Substitutions in a nanobody against a DUF86 domain-containing protein

The target was a DUF86 domain-containing protein from Actinomycetota, with this sequence: MTRDDQQRLLDILECVNDLAQISKLTLNDFLSNKIAQRAAERLLEIIGEAANSLGEEFKARHGGVEWRQLIALRHLLAHHYHRVDPQQIWIVITAQIPELVYSLGSDVR

The binder was a 115-residue nanobody that started as: QLQLVESGGGLVQAGGSMRLSCAASRNIGQYNMGWHRQAPGKQRELVAKISPHRTTYADSVKGRFTISRDNTKNTVYLQMNSLKVEDTAVYYCAAISIRDYEIYWGQGTQVTVSS

Structure prediction before any mutation:
């Protein structure tokens, strides 16, 4: 793992820690909380940017992660006048992010 | 606070079968579940994982192992067929909360495959 990959991983994990405060909400609370929605969007954008910068060998070692989907959300979330449905954001943080964390956590001895 | 307890490990001859069980202390509906193993001198590796929408297997076990879950019993299973000596390892049950992303591990159960 390169030093650049190590730094991108740290960026991802920091965002994951912040997302964990949002994923604890109920869906209804999330849908009524515009600040939480905006924070989740930005955190996912940062994760996508970091994922795009990760080396291909690193991503191949974590083939269970939907890397293309995470990276693609970066483009969608960066275009602020194309607002993403908050329910779609909720699915990402309750389905895709747990898969990412599980894969990264399973590499720890 | 999720607790995971593995059972079903032991000694088995090569070519044999064994089923591991992982009992969870609460409803598993808010968790993705999986099995990992660690052979002596090797790193822990994913064997199989299960979510509501899919299962995933390591290449080394595809076609031989099957993961399943029973939500009414809060239990995840690993059916292991056509066992090989290289399947010898401590097998760990793992779960991740989809709410707070906490990962929980069981204590492990030894599987020993003799030739």
């Amino acid at each position: 793992m390169t030093r650049d990959d190590q730094q991108r991983l740290l960026d991802i994990l920091e965002c994951v820690n912040d997302l964990a405060q949002i994923s604890k909400l109920t869906l209804n609370d999330f849908l009524s909380n515009k600040i939480a929605q905006r924070a989740a969007e930005r955190l996912l954008e940062i994760i996508g940017e970091a994922a795009n910068s990760l080396g291909e060998e690193f991503k191949a070692r974590h083939g269970g992660v939907e890397w293309r989907q995470l990276i693609a959300l970066r483009h969608l979330l960066a275009h602020h006048y194309h607002r993403v449905d908050p329910q779609q954001i909720w699915i990402v943080i309750t389905a895709q992010i747990p898969e990412l964390v599980y894969s990264l956590g399973s590499d720890v001895r | 606070q999720l607790q995971l307890v593995e059972s079903g490990g032991g000694l088995v001859q090569a070519g044999g079968s064994m089923r591991l069980s992982c009992a969870a202390s609460r409803n598993i509906g808010q968790y993705n579940m999986g099995w990992h193993r660690q052979a002596p001198g090797k790193q822990r590796e994913l064997v199989a994982k299960i979510s509501p929408h899919r299962t995933t297997y390591a290449d080394s076990v595809k076609g031989r192992f099957t993961i399943s879950r029973d939500n009414t019993k809060n239990t995840v299973y690993l059916q292991m067929n056509s066992l090989k000596v290289e399947d010898t390892a401590v097998y760990y049950c793992a779960a991740i909360s989809i709410r707070d992303y906490e990962i929980y591990w069981g204590q492990g159960t030894q599987v020993t495959v003799s030739s």

The site was mostly helical, taking in target residues from Val16 to Leu25 and from Ile93 to Ser106, with Gly64 and Gln69 alongside. Numbering is sequential along each chain and follows no antibody scheme. All structures and binding outcomes were computed, and none was measured.

In trial 1, once p.Ile96Val was introduced into CDR3, the nanobody became a tighter predicted binder and the running best. Valine, one carbon smaller, kept isoleucine's contacts with target Pro98, Val101 and Tyr102. Binder Ile103 lost target Val101, but framework residues Trp35, His36 and Leu46 made new contacts with target Tyr102, suggesting that the smaller side chain let the framework settle closer.

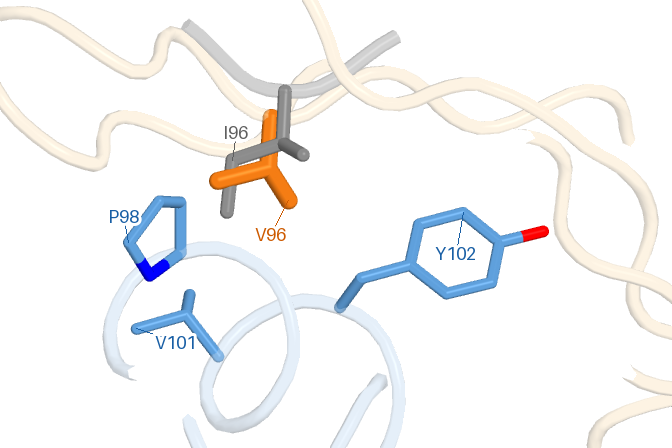
The p.Ile96Val substitution beside target Pro98, Val101 and Tyr102, with the old side chain gray, the new one orange and target residues blue. The close-ups each come from a single predicted structure, whose polar contacts are dashed; a bond that most other predictions lack is treated as absent in the text.

For p.Gly34Asp in CDR1 with p.Ala94Trp in CDR3, the predicted verdict of trial 2 was strongly unfavorable. The glycine backbone had hydrogen-bonded to target Tyr102, and the alanine had rested against that residue. The variant could not be placed reliably; one or both larger side chains may have crowded the tyrosine.

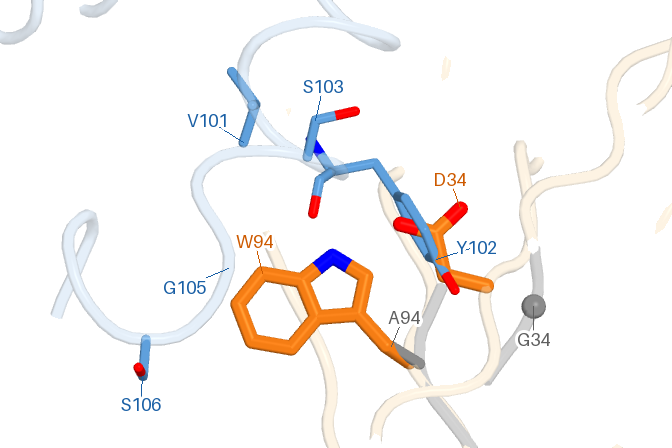
The p.Gly34Asp and p.Ala94Trp variant overlaid on the earlier pose, near target Val101, Tyr102 and Ser106.

When p.Arg54Asn in CDR2 and p.Arg99Tyr in CDR3 were made in trial 3, the nanobody was predicted to bind about equally well. Asn54 gave up salt bridges to target Glu66 and Glu99. Tyr99 lost target Lys24 but kept its backbone hydrogen bond to target Ser23. Neither arginine side chain seemed essential, and the running best stayed.

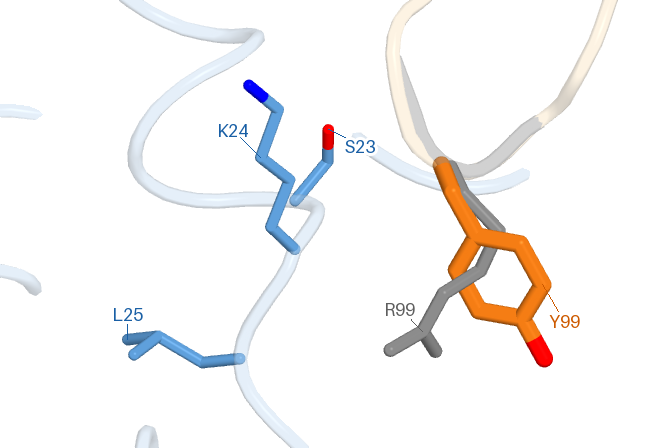
The p.Arg99Tyr substitution beside target Ser23, Lys24 and Leu25.

In the p.Tyr101Met variant of trial 4, the modelled hold on the target was far weaker. This CDR3 tyrosine had nestled among target Val16, Leu19, Ala20, Ser23, Ile97 and Pro98 and hydrogen-bonded to the backbone of target Ile93. No dependable pose emerged with methionine, a flexible side chain lacking both ring and hydroxyl.

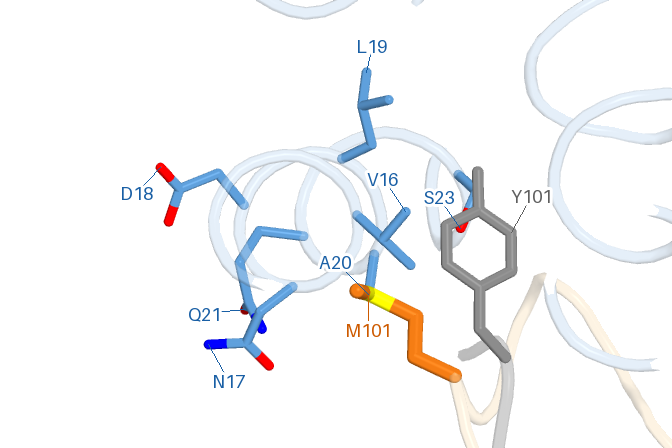
The p.Tyr101Met variant overlaid on the earlier pose, near target Val16, Leu19, Ala20 and Ser23.

Once p.Tyr101His was introduced in trial 5, the nanobody became a weaker predicted binder. Histidine hydrogen-bonded to the target backbone at Val16 and Ile93 and kept the packing except at target Ser23. Its smaller, more polar ring probably filled this largely hydrophobic pocket less well.

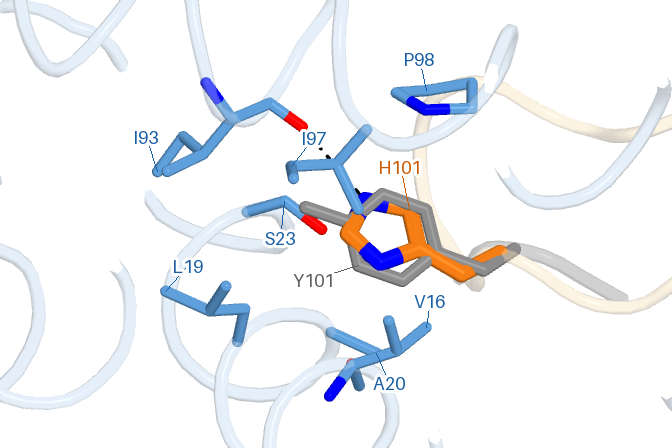
The p.Tyr101His substitution among target Val16, Ser23, Ile93 and Ile97.

Looking at p.Gly34Ile with p.Ala94Met in trial 6, the computed verdict was strongly unfavorable. The nanobody adopted a different pose, with Ile34 grazing target Gln96 and Met94 against target Ile91. Both positions had left target Tyr102, again suggesting little room there, though neither substitution was tested alone.

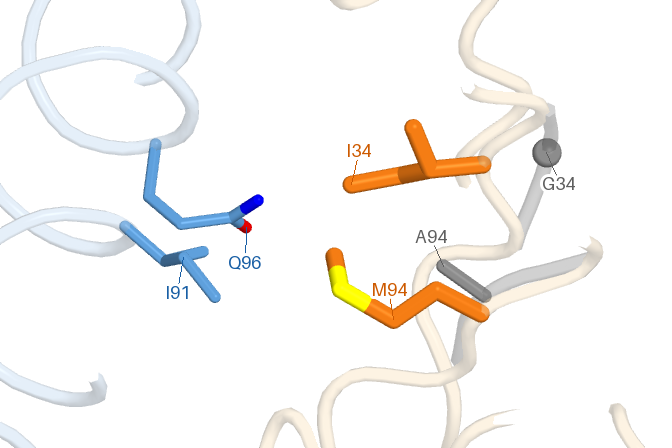
The p.Gly34Ile and p.Ala94Met substitutions near target Ile91 and Gln96, with the old binder overlaid on the new pose.

With p.Gln30Glu in CDR1 and p.Thr56Asn in CDR2, trial 7 was expected to bind about as well as the running best. Position 30 made no lasting contact before or after, and position 56 gained only a brush with target Glu66. Both seemed peripheral, and neither substitution was kept.

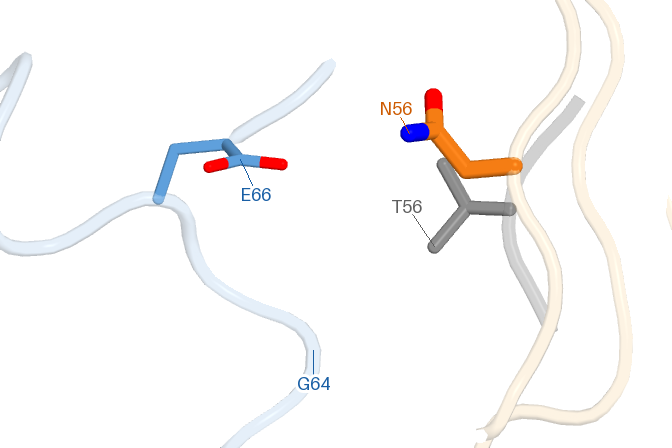
The p.Thr56Asn substitution near target Gly64 and Glu66.

In trial 8, the CDR3 variant carrying p.Ile98Thr and p.Asp100Asn had an essentially unchanged predicted hold. Threonine lay against target Pro98 as isoleucine had, and position 100 still only skimmed target Ala20, Ser23 and Lys24. Similar shapes apparently sufficed, but the pair was not carried forward.

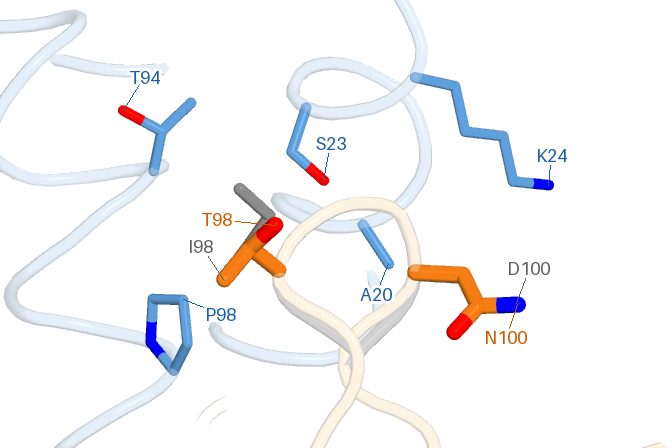
The p.Ile98Thr and p.Asp100Asn substitutions near target Ala20, Ser23, Lys24 and Pro98.

Once p.Arg54Tyr was introduced in trial 9, the nanobody became a far weaker predicted binder. Salt bridges to target Glu66 and Glu99 gave way to packing and a hydrogen bond with the latter, while binder His36, Leu46 and Ile103 lost contacts. Since asparagine had been tolerated here, the bulky ring was a likelier cause than the lost charge.

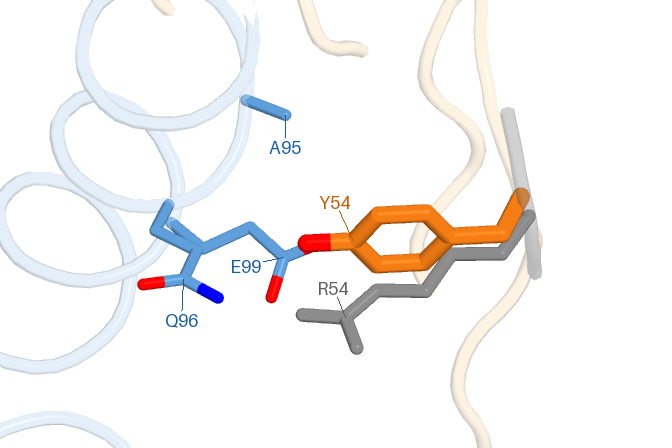
The p.Arg54Tyr substitution near target Ala95, Gln96 and Glu99, with the old binder overlaid on the new pose.

For p.Tyr104Ile in CDR3, the predicted verdict of trial 10 was unfavorable. Neither side chain touched the target consistently. Binder Leu46 lost its contact with target Ser103, but the contacts offered no direct explanation.

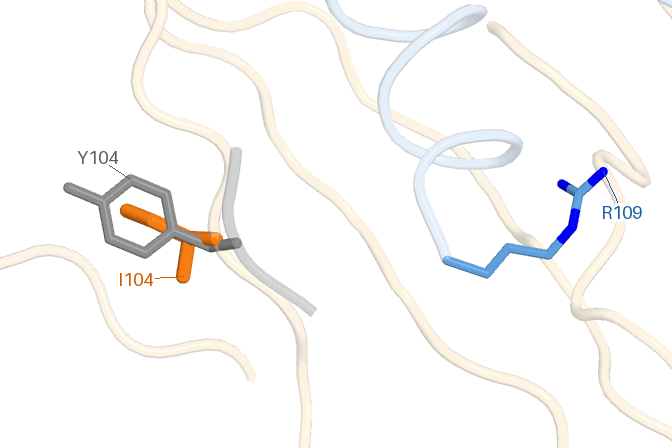
The p.Tyr104Ile substitution with target Arg109.

When p.Asn32Gln in CDR1 and p.Ser97Asn in CDR3 were made in trial 11, the nanobody was predicted to bind far worse. Where Asn32 had made only glancing contact, glutamine met target Pro98 and Glu99 and hydrogen-bonded to the target backbone at Ala95 and Glu99. Position 97 lost its faint touch on target Pro98, and framework contacts with target Tyr102 and Ser103 were lost. The local gains may have cost the wider fit.

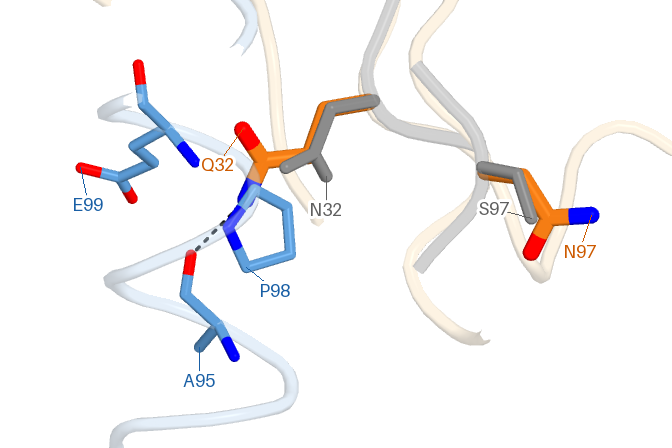
The p.Asn32Gln and p.Ser97Asn substitutions near target Ala95, Pro98 and Glu99.

In the p.Asn32Ser variant of trial 12, the computed hold was far weaker. Serine grazed target Pro98, Glu99 and Tyr102 much as asparagine had, losing only a slight touch on target Ala95. So small a difference did not explain the drop.

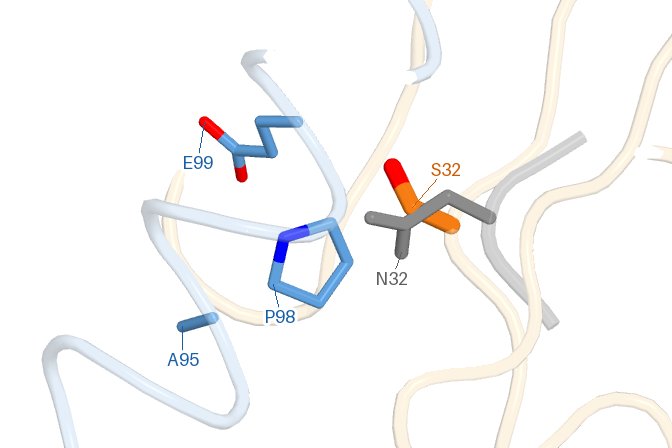
The p.Asn32Ser substitution near target Ala95, Pro98 and Glu99.

Once p.Asn32Val was introduced in trial 13, the nanobody became a tighter predicted binder, and this substitution joined p.Ile96Val in the running best. Glancing contacts became packing against target Pro98, Glu99 and Tyr102, and binder His53 reached target Ala95. A compact, nonpolar side chain probably suited the proline and tyrosine rings better than the polar alternatives.

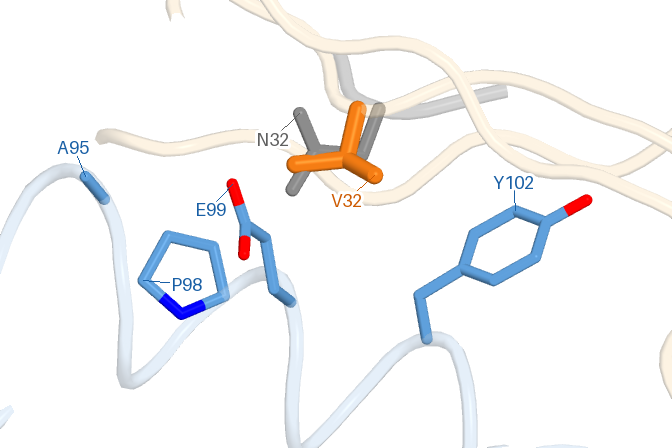
The p.Asn32Val substitution near target Ala95, Pro98, Glu99 and Tyr102.

Looking at p.Arg54Ser with p.Asp100Asn in trial 14, the modelled verdict was neutral, and the running best stayed. Arg54 had by now formed a hydrogen bond with target Gln69 and a salt bridge with target Glu99. Serine made just a hydrogen bond to that glutamate, while position 100 remained marginal. The charge at 54 again looked dispensable.

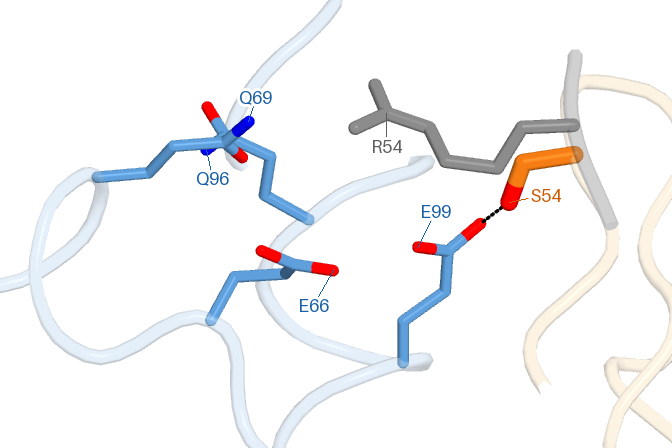
The p.Arg54Ser substitution near target Glu66, Gln69, Gln96 and Glu99.

When p.His53Arg and p.Arg54Gly were made in CDR2 in trial 15, the nanobody was predicted to bind better and became the running best. Whereas histidine had met only target Ala95, Arg53 lay along target Ala95, Gln96 and Glu99 and took over the salt bridge to that glutamate. Gly54 made no lasting contact. Arginine may have been better placed at 53, with glycine easing the turn, but their contributions were not separated.

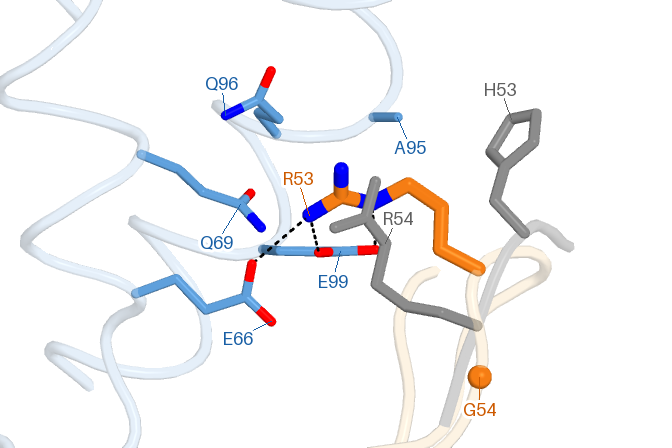
The p.His53Arg and p.Arg54Gly substitutions near target Gln69, Ala95, Gln96 and Glu99.

In the p.Val96Ile variant of trial 16, the predicted hold was weaker, so valine stayed. The restored isoleucine still touched target Pro98, Val101 and Tyr102. Despite some gains elsewhere, binder Ala48 lost its backbone hydrogen bond to target Tyr102, and binder Ile103 left target Gly105. As in trial 1, the extra carbon seemed to affect how surrounding residues sat.

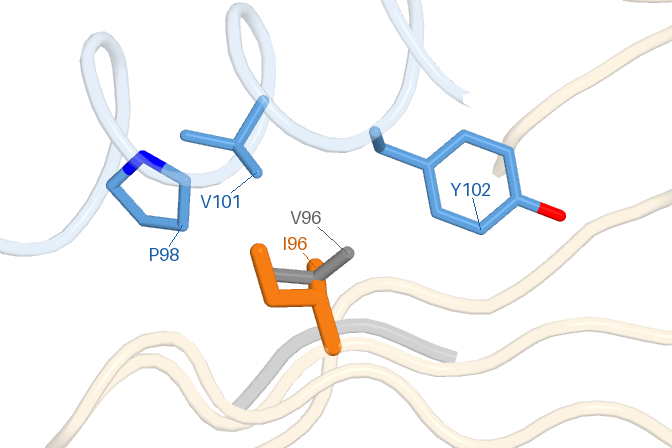
The p.Val96Ile substitution beside target Pro98, Val101 and Tyr102.

The best design overall came from trial 15 and carried p.Asn32Val, p.His53Arg, p.Arg54Gly and p.Ile96Val. It had a confidently modelled interface and was predicted to bind far better than the start. Its sequence was: QLQLVESGGGLVQAGGSMRLSCAASRNIGQYVMGWHRQAPGKQRELVAKISPRGTTYADSVKGRFTISRDNTKNTVYLQMNSLKVEDTAVYYCAAVSIRDYEIYWGQGTQVTVSS

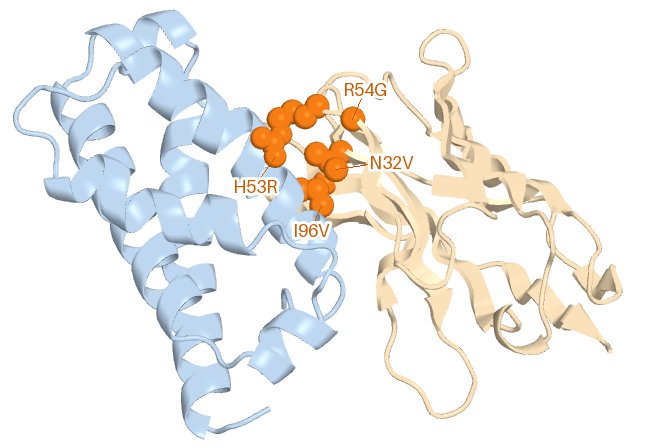
The final complex, with the target pale blue, the binder pale orange and side chains differing from the start as orange spheres.

The predictions favored a binder fitted closely around target Pro98 and Tyr102, with valines at binder positions 32 and 96, small residues at 34 and 94, and framework residues Trp35, His36, Leu46 and Ala48 meeting the target tyrosine. They also favored tyrosine at binder position 101, supplying a ring and a hydrogen bond in the hydrophobic pocket, and Arg53, paired with Gly54, reaching target Glu99. Binder positions 30, 56 and 98 to 100 tolerated the substitutions tried. The predictions argued against enlarging 34 and 94 together, polar side chains at 32, tyrosine at 54, methionine or histidine at 101, and isoleucine at 96 or 104.